Client: The target is polyketide cyclase: MEAAMWTYQHSIETAAAPEAIWRLWADVDGWGEWNAEIEKIDFRGPFAVGAGIAMTPPGEDPIELTVVELGEGEHFTDEARFGGLVLRTTHRLVPLGPGRTEVVYRMEISGEGADQVGPEIGPGITADWPDTMAALVAHAARG

The starting binder is: KTLIEIVEDLFDSYNEKVREELKPENYEKFEKQAIERLEQFKKDVEKAIALEKNKGLIKESKKQQAKAVIRLFVRLQNIAKNLLEKELGLN

Here is the predicted structure of the unmutated complex.
């Protein structure tokens, strides 16, 4: 495992049930229902380590993701590769007590050129996280 | 530092690495293509920044800039790899 050259994390607290949030993450074909940065998903299950996900942002080429870590009901990590550059995003649920859950997204950028390129691209790639994570928990609260 | 200054520093560092890996005549081929792509990148960034004026658009502009940097580096890496493979008799 290559050491990350750039990392960033954002978290929010929610009263939404962690099981409801997990179901939204596990329903990969439905990610576009709450994530405005996704126009199309091409997913071949199951939702497990090794799964391939082609995610198409609005008006852009597909981004190929691979699930590289997954703890059922707790966390999962996807990976995108761009040449020698490696972007890993971990999504985690942390219990804080009754009716209180912390949702954490963490980006780790590693690989060829990451020490220089990571700091430049990381803020832009993660800029939507506050809005996307708020939409996630709002969607989870509906059901 | 500005985005352009950061990319210029990255460009210089990467070109130096490629210079160490390629024969001089192939480095010249790489460098010529790399300079053309850097100049086009700078024009594209300047145009994108000029269009953005509010907080929401600024966030989208930063994400678009990050994607453009990724595309630039992948393209440079592919140029260098193709030239190196040719020198080494690989594919």
């Amino acid at each position: 495992m290559e050491a990350a050259m750039w990392t960033y994390q954002h978290s929010i607290e929610t009263a939404a049930a962690p099981e409801a949030i997990w179901r939204l993450w596990a329903d990969v074909d439905g990610w576009g229902e709450w994530n405005a940065e996704i126009e199309k998903i091409d997913f071949r299950g199951p939702f497990a380590v090794g799964a391939g996900i082609a995610m198409t942002p609005p008006g852009e080429d597909p981004i190929e993701l691979t699930v590289v870590e997954l703890g059922e009901g707790e966390h999962f990590t996807d990976e995108a590769r761009f040449g020698g550059l490696v972007l890993r995003t971990t999504h985690r649920l942390v219990p804080l007590g009754p009716g209180r859950t912390e949702v954490v997204y963490r980006m780790e950028i590693s690989g060829e050129g990451a020490d220089q390129v990571g700091p430049e691209i990381g803020p832009g790639i993660t800029a939507d996280w506050p809005d996307t994570m708020a939409a996630l928990v709002a969607h989870a609260a509906r059901g | 530092k500005t985005l352009i200054e950061i990319v210029e520093d990255l460009f210089d560092s990467y070109n130096e690495k490629v210079r160490e890996e390629l024969k001089p005549e192939n480095y010249e081929k790489f460098e010529k293509q790399a300079i053309e792509r850097l100049e086009q990148f700078k024009k594209d960034v300047e145009k994108a920044i000029a269009l953005e004026k509010n907080k929401g658009l600024i966030k989208e502009s930063k994400k678009q800039q990050a994607k453009a940097v990724i595309r630039l580096f992948v393209r440079l890496q592919n140029i260098a790899k193709n030239l190196l493979e040719k020198e080494l008799g690989l594919n």

Consultant: All structures and binding effects here are computed, and none is measured.

Client: True or false: Asp9Glu/Leu10Val/Ala66Ser/Ile70Lys would boost affinity. In binder helix 1, Asp9 grazes target Gln116 and Leu10 contacts Val117; in helix 3, Ala66 and Ile70 meet target Ile121.

Consultant: False; predicted affinity plunges, with no reliable pose. Burying lysine's charge among hydrophobic residues is one plausible cause.

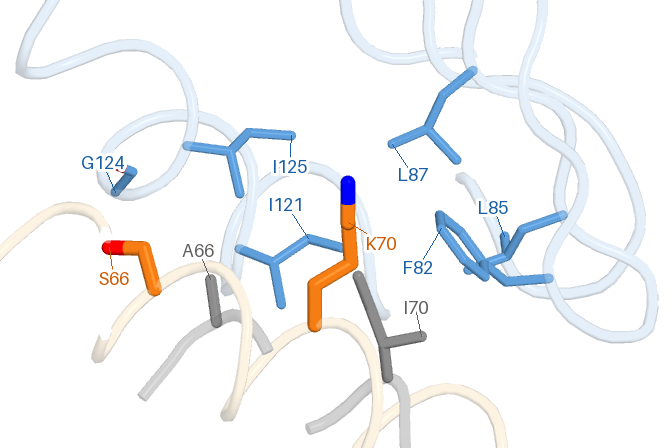
Ile70Lys/Ala66Ser near target Phe82 and Ile121, with old side chains gray, new ones orange and target residues blue. Throughout, dashed lines are the polar contacts of just the one model drawn; the description keeps to bonds found in a majority of the models.

Client: What happens with Leu3His/Lys63Asn/Ala66Ile/Gln77Lys? Leu3 is free, Lys63 pairs with target Glu37 and Asp128, Ala66 lies against Gly124, and Gln77 hydrogen-bonds to Gly84's backbone.

Consultant: Predicted binding gets much weaker, and placement is uncertain. Asparagine cannot form salt bridges, and isoleucine may crowd the target helix.

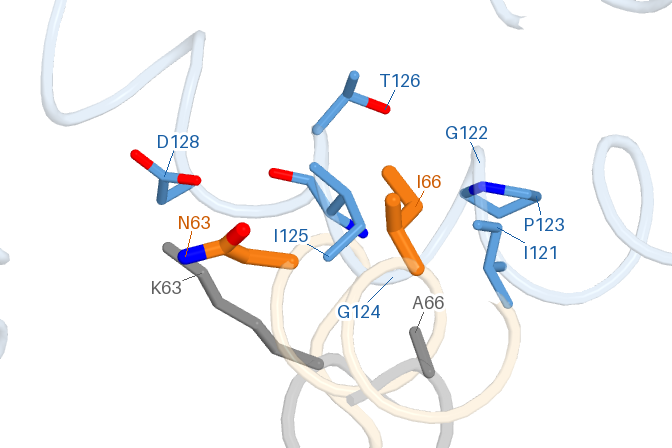
Lys63Asn/Ala66Ile overlaid on the earlier pose, near target Gly124 and Asp128.

Client: Your verdict on Lys17Asn/Lys59Arg? Lys17 has no steady partner; Lys59 pairs with target Asp131.

Consultant: Unfavourable; modelled binding drops. Neither replacement makes lasting contact, so the lost salt bridge may be responsible.

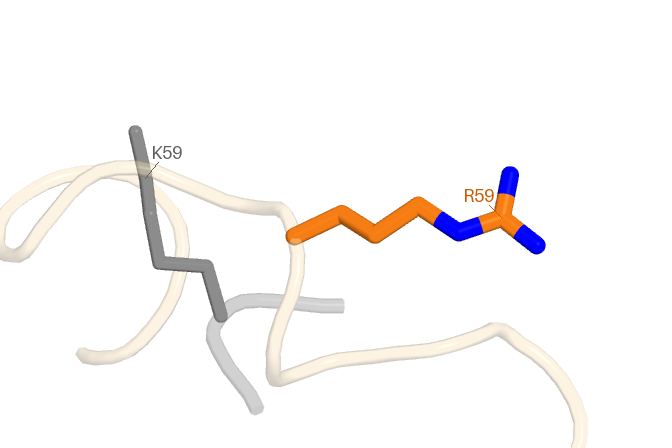
Lys59Arg, with the old binder overlaid on the new pose and no target residue nearby.

Client: True or false: Ile70Tyr/Gln77Tyr would boost affinity. Ile70 rests on target Phe82 and Ile121; Gln77 bonds to Gly84.

Consultant: False; expected affinity falls steeply, without a dependable pose. The rigid rings may not fit.

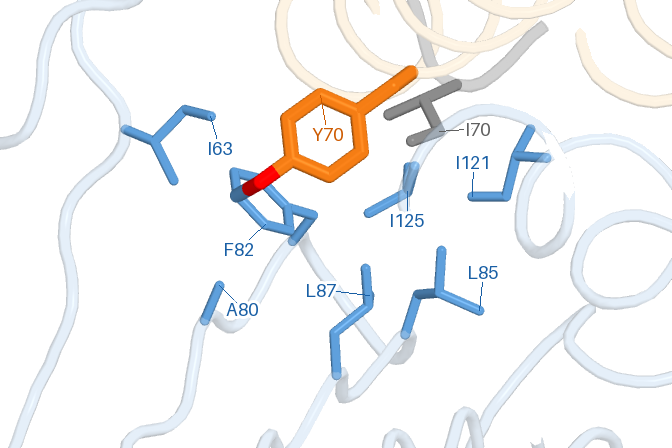
Ile70Tyr near target Phe82, Ile121 and Ile125.

Client: What if we choose Lys67Ala/Ile70Leu? Lys67 pairs with target Glu60, beside Ile70's hydrophobic patch.

Consultant: Predicted binding weakens, and the pose is doubtful. Either the missing charge or leucine's different branching could matter.

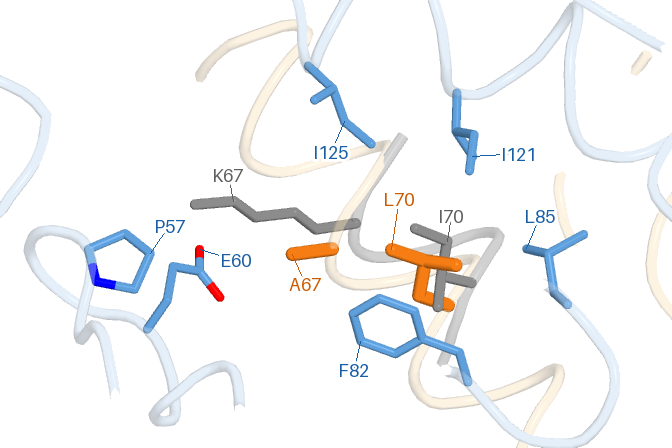
Ile70Leu/Lys67Ala near target Glu60 and Phe82.

Client: How would you judge Lys63His/Val69His/Phe73Met/Val74Leu? These helix 3 residues touch target Asp128, Ile121, Val117 and Phe82, respectively.

Consultant: Strongly unfavourable in the model, with no settled pose. Histidine probably substitutes poorly for both a full charge and a hydrophobic contact.

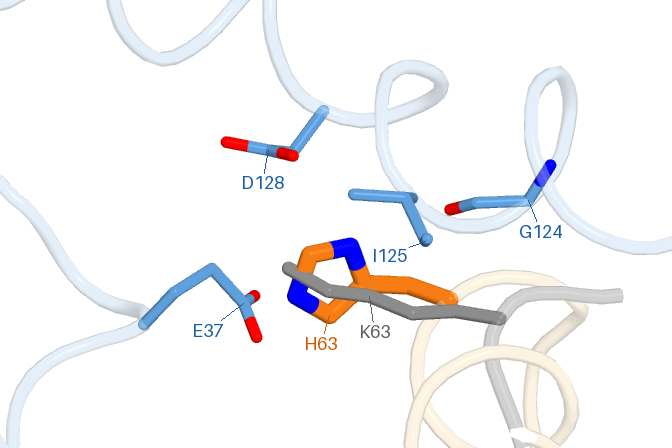
Lys63His near target Glu37 and Asp128.

Client: True or false: Leu10Thr/Lys59Phe/Val69Arg/Val74His would boost affinity. The originals meet target Val117, Asp131, Ile121 and Phe82, respectively.

Consultant: False; computed affinity falls sharply, and docking is unreliable. Three hydrophobic contacts turn polar, which likely hurts.

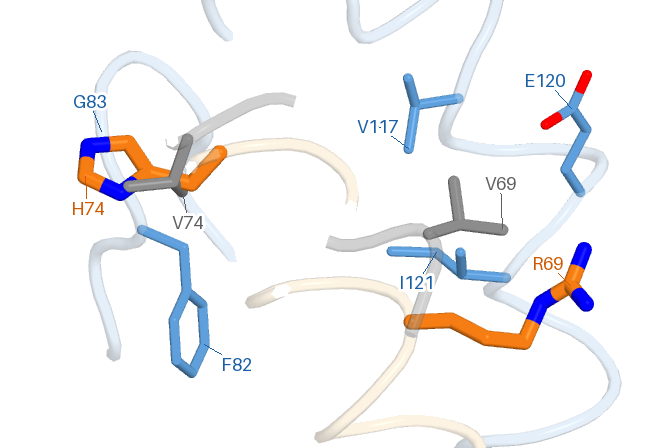
Val74His/Val69Arg near target Phe82 and Ile121.

Client: What happens with Ile6Leu/Arg19Lys, in helix 1? Ile6 leans on target Glu120; Arg19 has no partner.

Consultant: Predicted binding improves greatly, making this the working design. The binder shifts: Leu6 meets target Gln116 and Val117, Leu10 gains Leu85 and Glu112, and Ser13 trades its Gln116 hydrogen bond for Glu112. Binder Lys63 loses Glu37 and Gly124. Lys19 stays free, so I suspect leucine's shape reseats the helix, though it isn't tested alone.

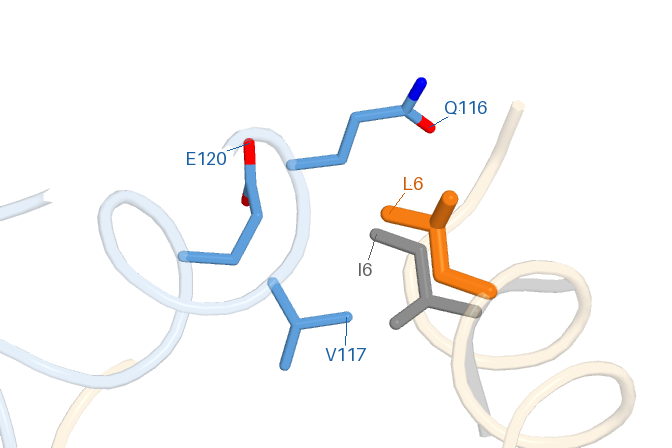
Ile6Leu near target Gln116, Val117 and Glu120, with the old binder overlaid on the new pose.

Client: Your verdict on Leu3Phe/Tyr14Met/Lys62His/Lys63Leu? Leu3 and Tyr14 skim the target; the lysines pair with its Glu120 and Asp128.

Consultant: Very unfavourable; predicted binding slumps, leaving no credible pose. Removing both positive charges probably costs attraction to those acids.

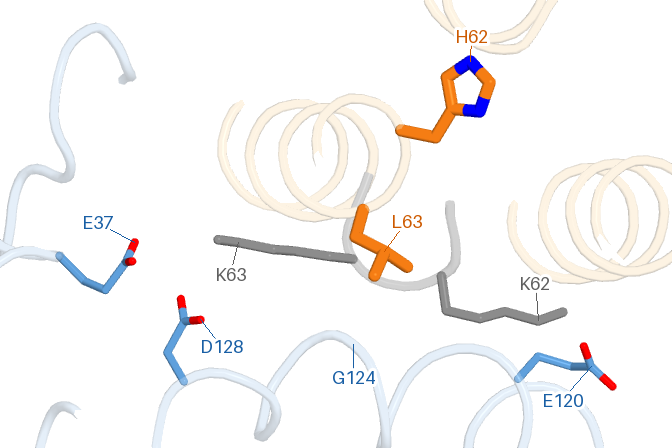
Lys62His/Lys63Leu overlaid on the earlier pose, near target Glu120 and Asp128.

Client: True or false: Leu10Phe/Lys67Ile/Arg71Glu/Arg75Met would boost affinity. Leu10 contacts target Leu85, Glu112 and Val117, Lys67 brushes Glu60, and the arginines pair with Glu60 and Asp61.

Consultant: False; modelled affinity drops heavily. The pose moves, and Phe10 keeps only target Val117. Ile67 touches Glu60, but both salt bridges vanish, and Glu71 probably repels that acidic loop.

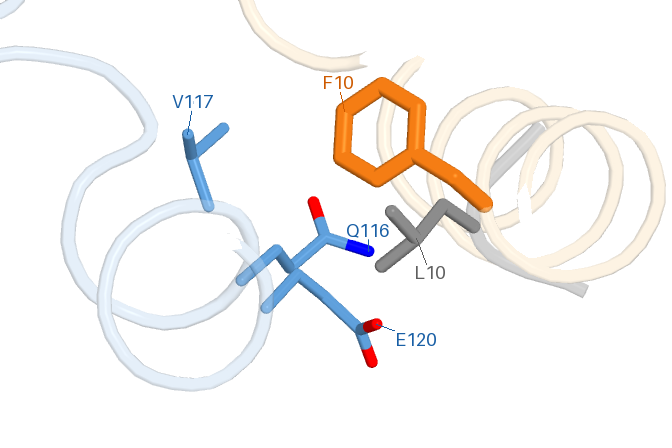
Leu10Phe near target Gln116 and Val117, with the old binder overlaid on the new pose.

Client: What if we take Leu6Met/Tyr14Asp/Arg71Phe/Phe73Leu? Leu6 touches target Val117, Tyr14 grazes Gly83, Arg71 pairs with Glu60, and Phe73 now covers Phe82 and Gly83.

Consultant: Expected binding gets far weaker, with no trustworthy pose. Losing arginine's charge may contribute, but the edits can't be separated.

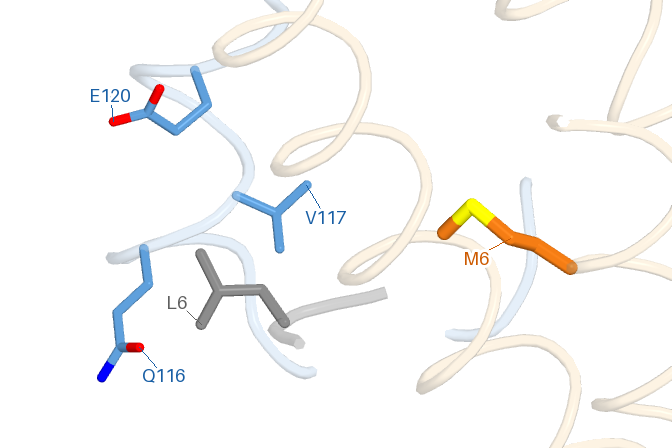
Leu6Met overlaid on the earlier pose, near target Gln116 and Val117.

Client: How would you rate Asn15Leu/Lys55Gly/Val74Thr/Asn82Gly? Only Val74 touches the target, at Phe82; Lys55 sits in a binder loop.

Consultant: Favourable; predicted binding rises, and this becomes the working design. Thr74 lightly touches target Asp61, Pro62, Ile63 and Phe82, while binder Lys63 regains Gly124. The other three make no contact. Threonine may suit this partly polar edge, but the contacts don't clearly explain the gain.

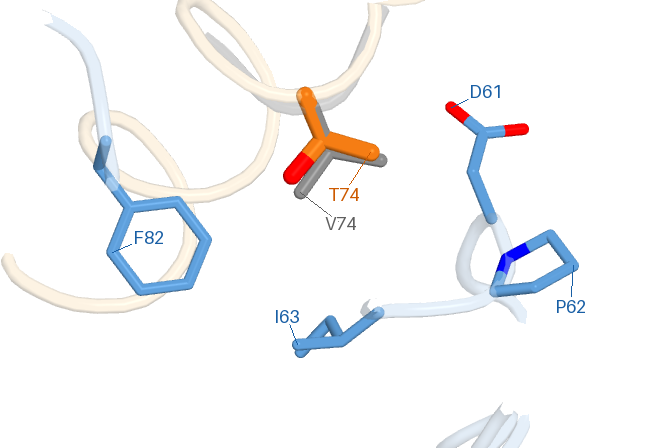
Val74Thr near target Asp61, Pro62, Ile63 and Phe82.

Client: True or false: Leu3Asn/Ile70Gly/Arg71Asn/Phe73Ile would boost affinity. Leu3 now meets target Glu120, Ile70 nestles among Ile63, Phe82 and Ile125, Arg71 pairs with Glu60, and Phe73 covers Phe82.

Consultant: False; predicted affinity tumbles, and the pose is unresolved. Glycine likely leaves a cavity and loosens the helix.

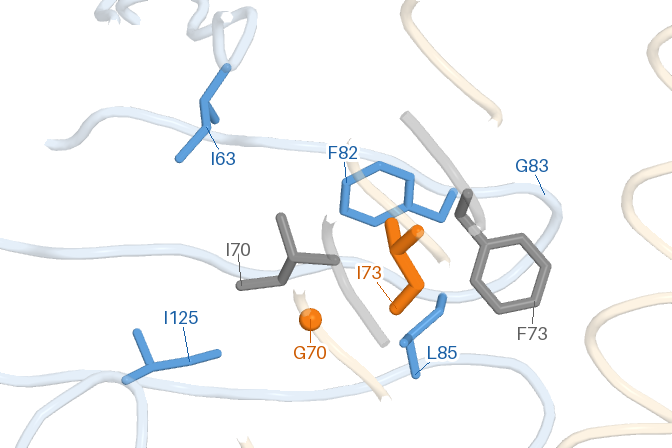
Phe73Ile/Ile70Gly near target Ile63, Phe82 and Ile125.

Client: What happens with Ala66Gly/Phe73Ser? Ala66 fits against target Ile121 and Gly124, Phe73 against Phe82 and Gly83.

Consultant: Computed binding weakens greatly. Gly66 only skims target Ile121. Ser73 keeps Phe82 and hydrogen-bonds to Gly83's backbone, but binder Leu10, Tyr14 and Gln77 each lose a contact. One new bond apparently cannot repay the lost hydrophobic surface.

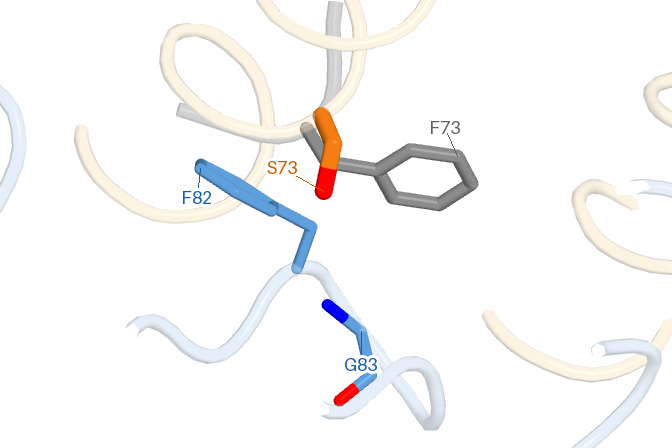
Phe73Ser near target Phe82 and Gly83.

Client: Your verdict on Leu10Tyr/Thr74Tyr? Leu10 touches target Leu85, Glu112 and Val117; Thr74 brushes the Pro62 region.

Consultant: Unfavourable; predicted binding declines. Both tyrosines hydrogen-bond to target backbone, but Tyr10 gives up Leu85 and Val117, and binder Leu6, Ser13 and Ile70 lose contacts. The rings may displace better packing.

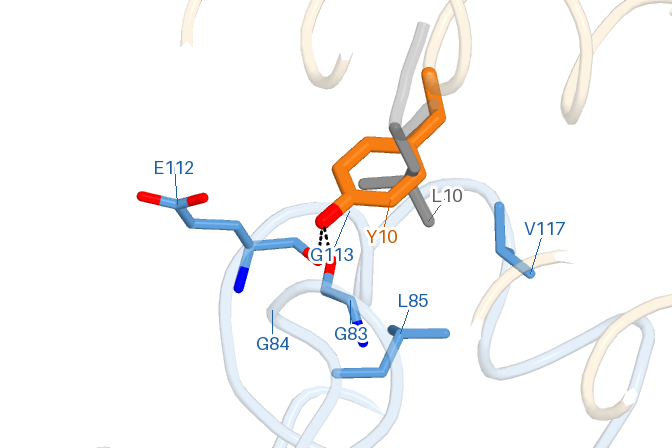
Leu10Tyr near target Gly83, Leu85, Glu112 and Val117.

Client: True or false: Leu6His/Phe73Met would boost affinity. Leu6 contacts target Gln116 and Val117; Phe73 contacts Phe82 and Gly83.

Consultant: False; modelled affinity stays level, so the working design stands. His6 loses target Val117 but hydrogen-bonds to Glu120, and Met73 retains Phe82. Gains and losses may cancel.

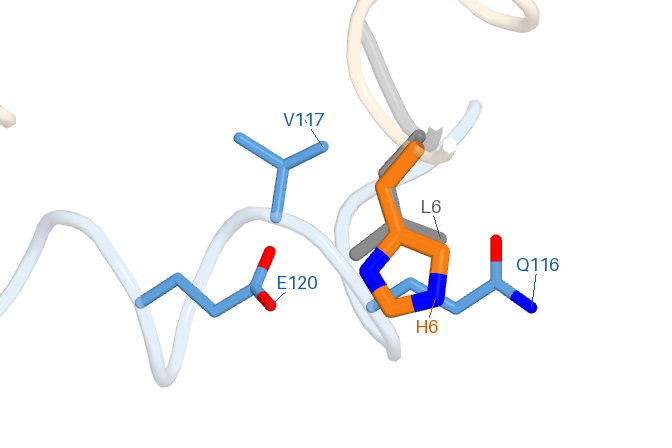
Leu6His near target Gln116, Val117 and Glu120.

Client: What if we choose Lys17Asp/Ile70Met? Lys17 now pairs with target Glu112; Ile70 meets Ile63, Phe82 and Ile125.

Consultant: Predicted binding is roughly unchanged, and neither edit is kept. Flexible Met70 still reaches target Phe82 and Ile125. Asp17 loses the salt bridge, perhaps offset by binder Lys67 pairing with target Glu37.

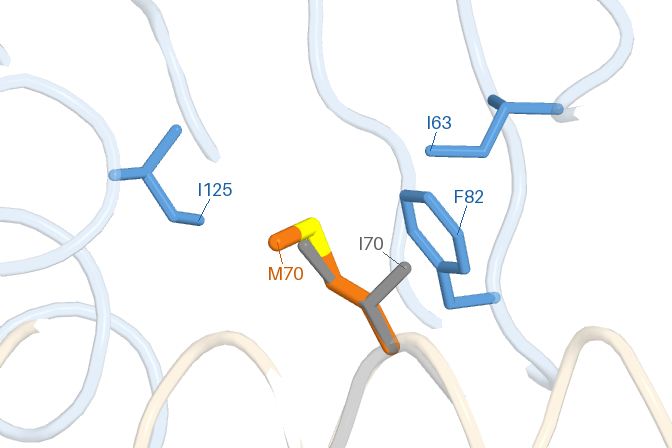
Ile70Met near target Ile63, Phe82 and Ile125.

Client: How would you judge Thr2Asn/Phe11Tyr/Glu31Lys/Asn91Gln? They span the binder's ends and first two helices, with no steady target contact.

Consultant: Neutral; expected binding is flat, probably because the replacements also stay off the interface. None is kept.

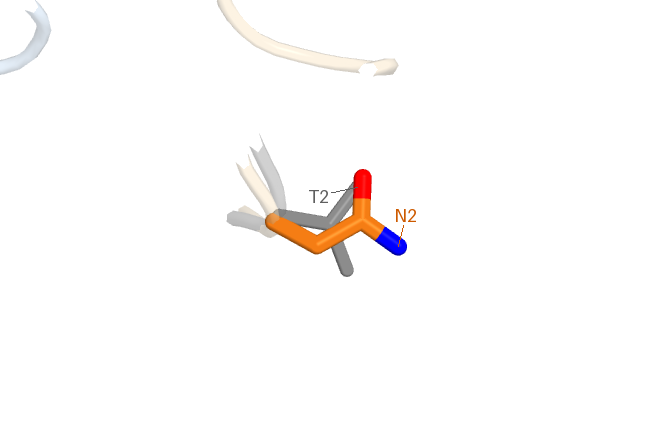
Thr2Asn, with no target residue close enough to show.

Client: Which design is best overall?

Consultant: The one carrying Ile6Leu/Arg19Lys and Asn15Leu/Lys55Gly/Val74Thr/Asn82Gly. Its predicted binding far exceeds the start's, with a confidently modelled interface: KTLIELVEDLFDSYLEKVKEELKPENYEKFEKQAIERLEQFKKDVEKAIALEKNGGLIKESKKQQAKAVIRLFTRLQNIAKGLLEKELGLN

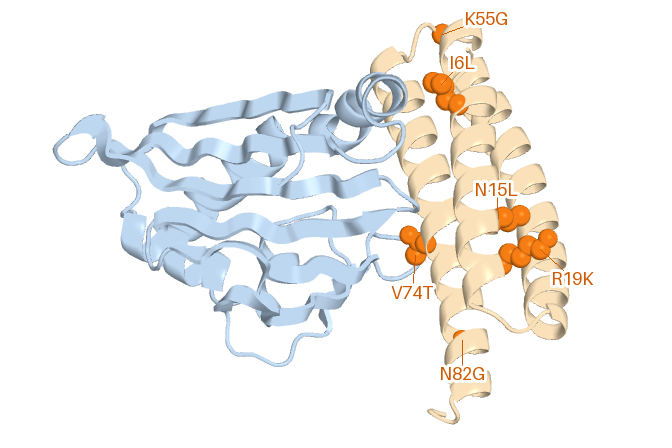
The final complex, target pale blue and binder pale orange, with changed side chains as orange spheres.

Client: What does this target want?

Consultant: The predictions favor a hydrophobic centre built from helices 1 and 3. Binder Leu6 and Leu10 cover target Val117, small Ala66 and Val69 meet Ile121, and Ile70 and Phe73 cover Phe82. Methionine at 70 or 73 and histidine at 6 are tolerated in some combinations.

Around that centre, they favor positive charges: binder Lys63, Arg71 and Arg75 facing target Asp128, Glu60 and Asp61. Binder Ser13 hydrogen-bonds to target Glu112 and Gln77 to the backbone of Arg81 and Gly83, while modest Thr74 fits the edge.

Avoid charges or glycine in the centre, aromatic rings at binder position 10, tyrosine at 70, and acids facing target Glu60. Because every round combines edits, these single-position preferences remain inferences.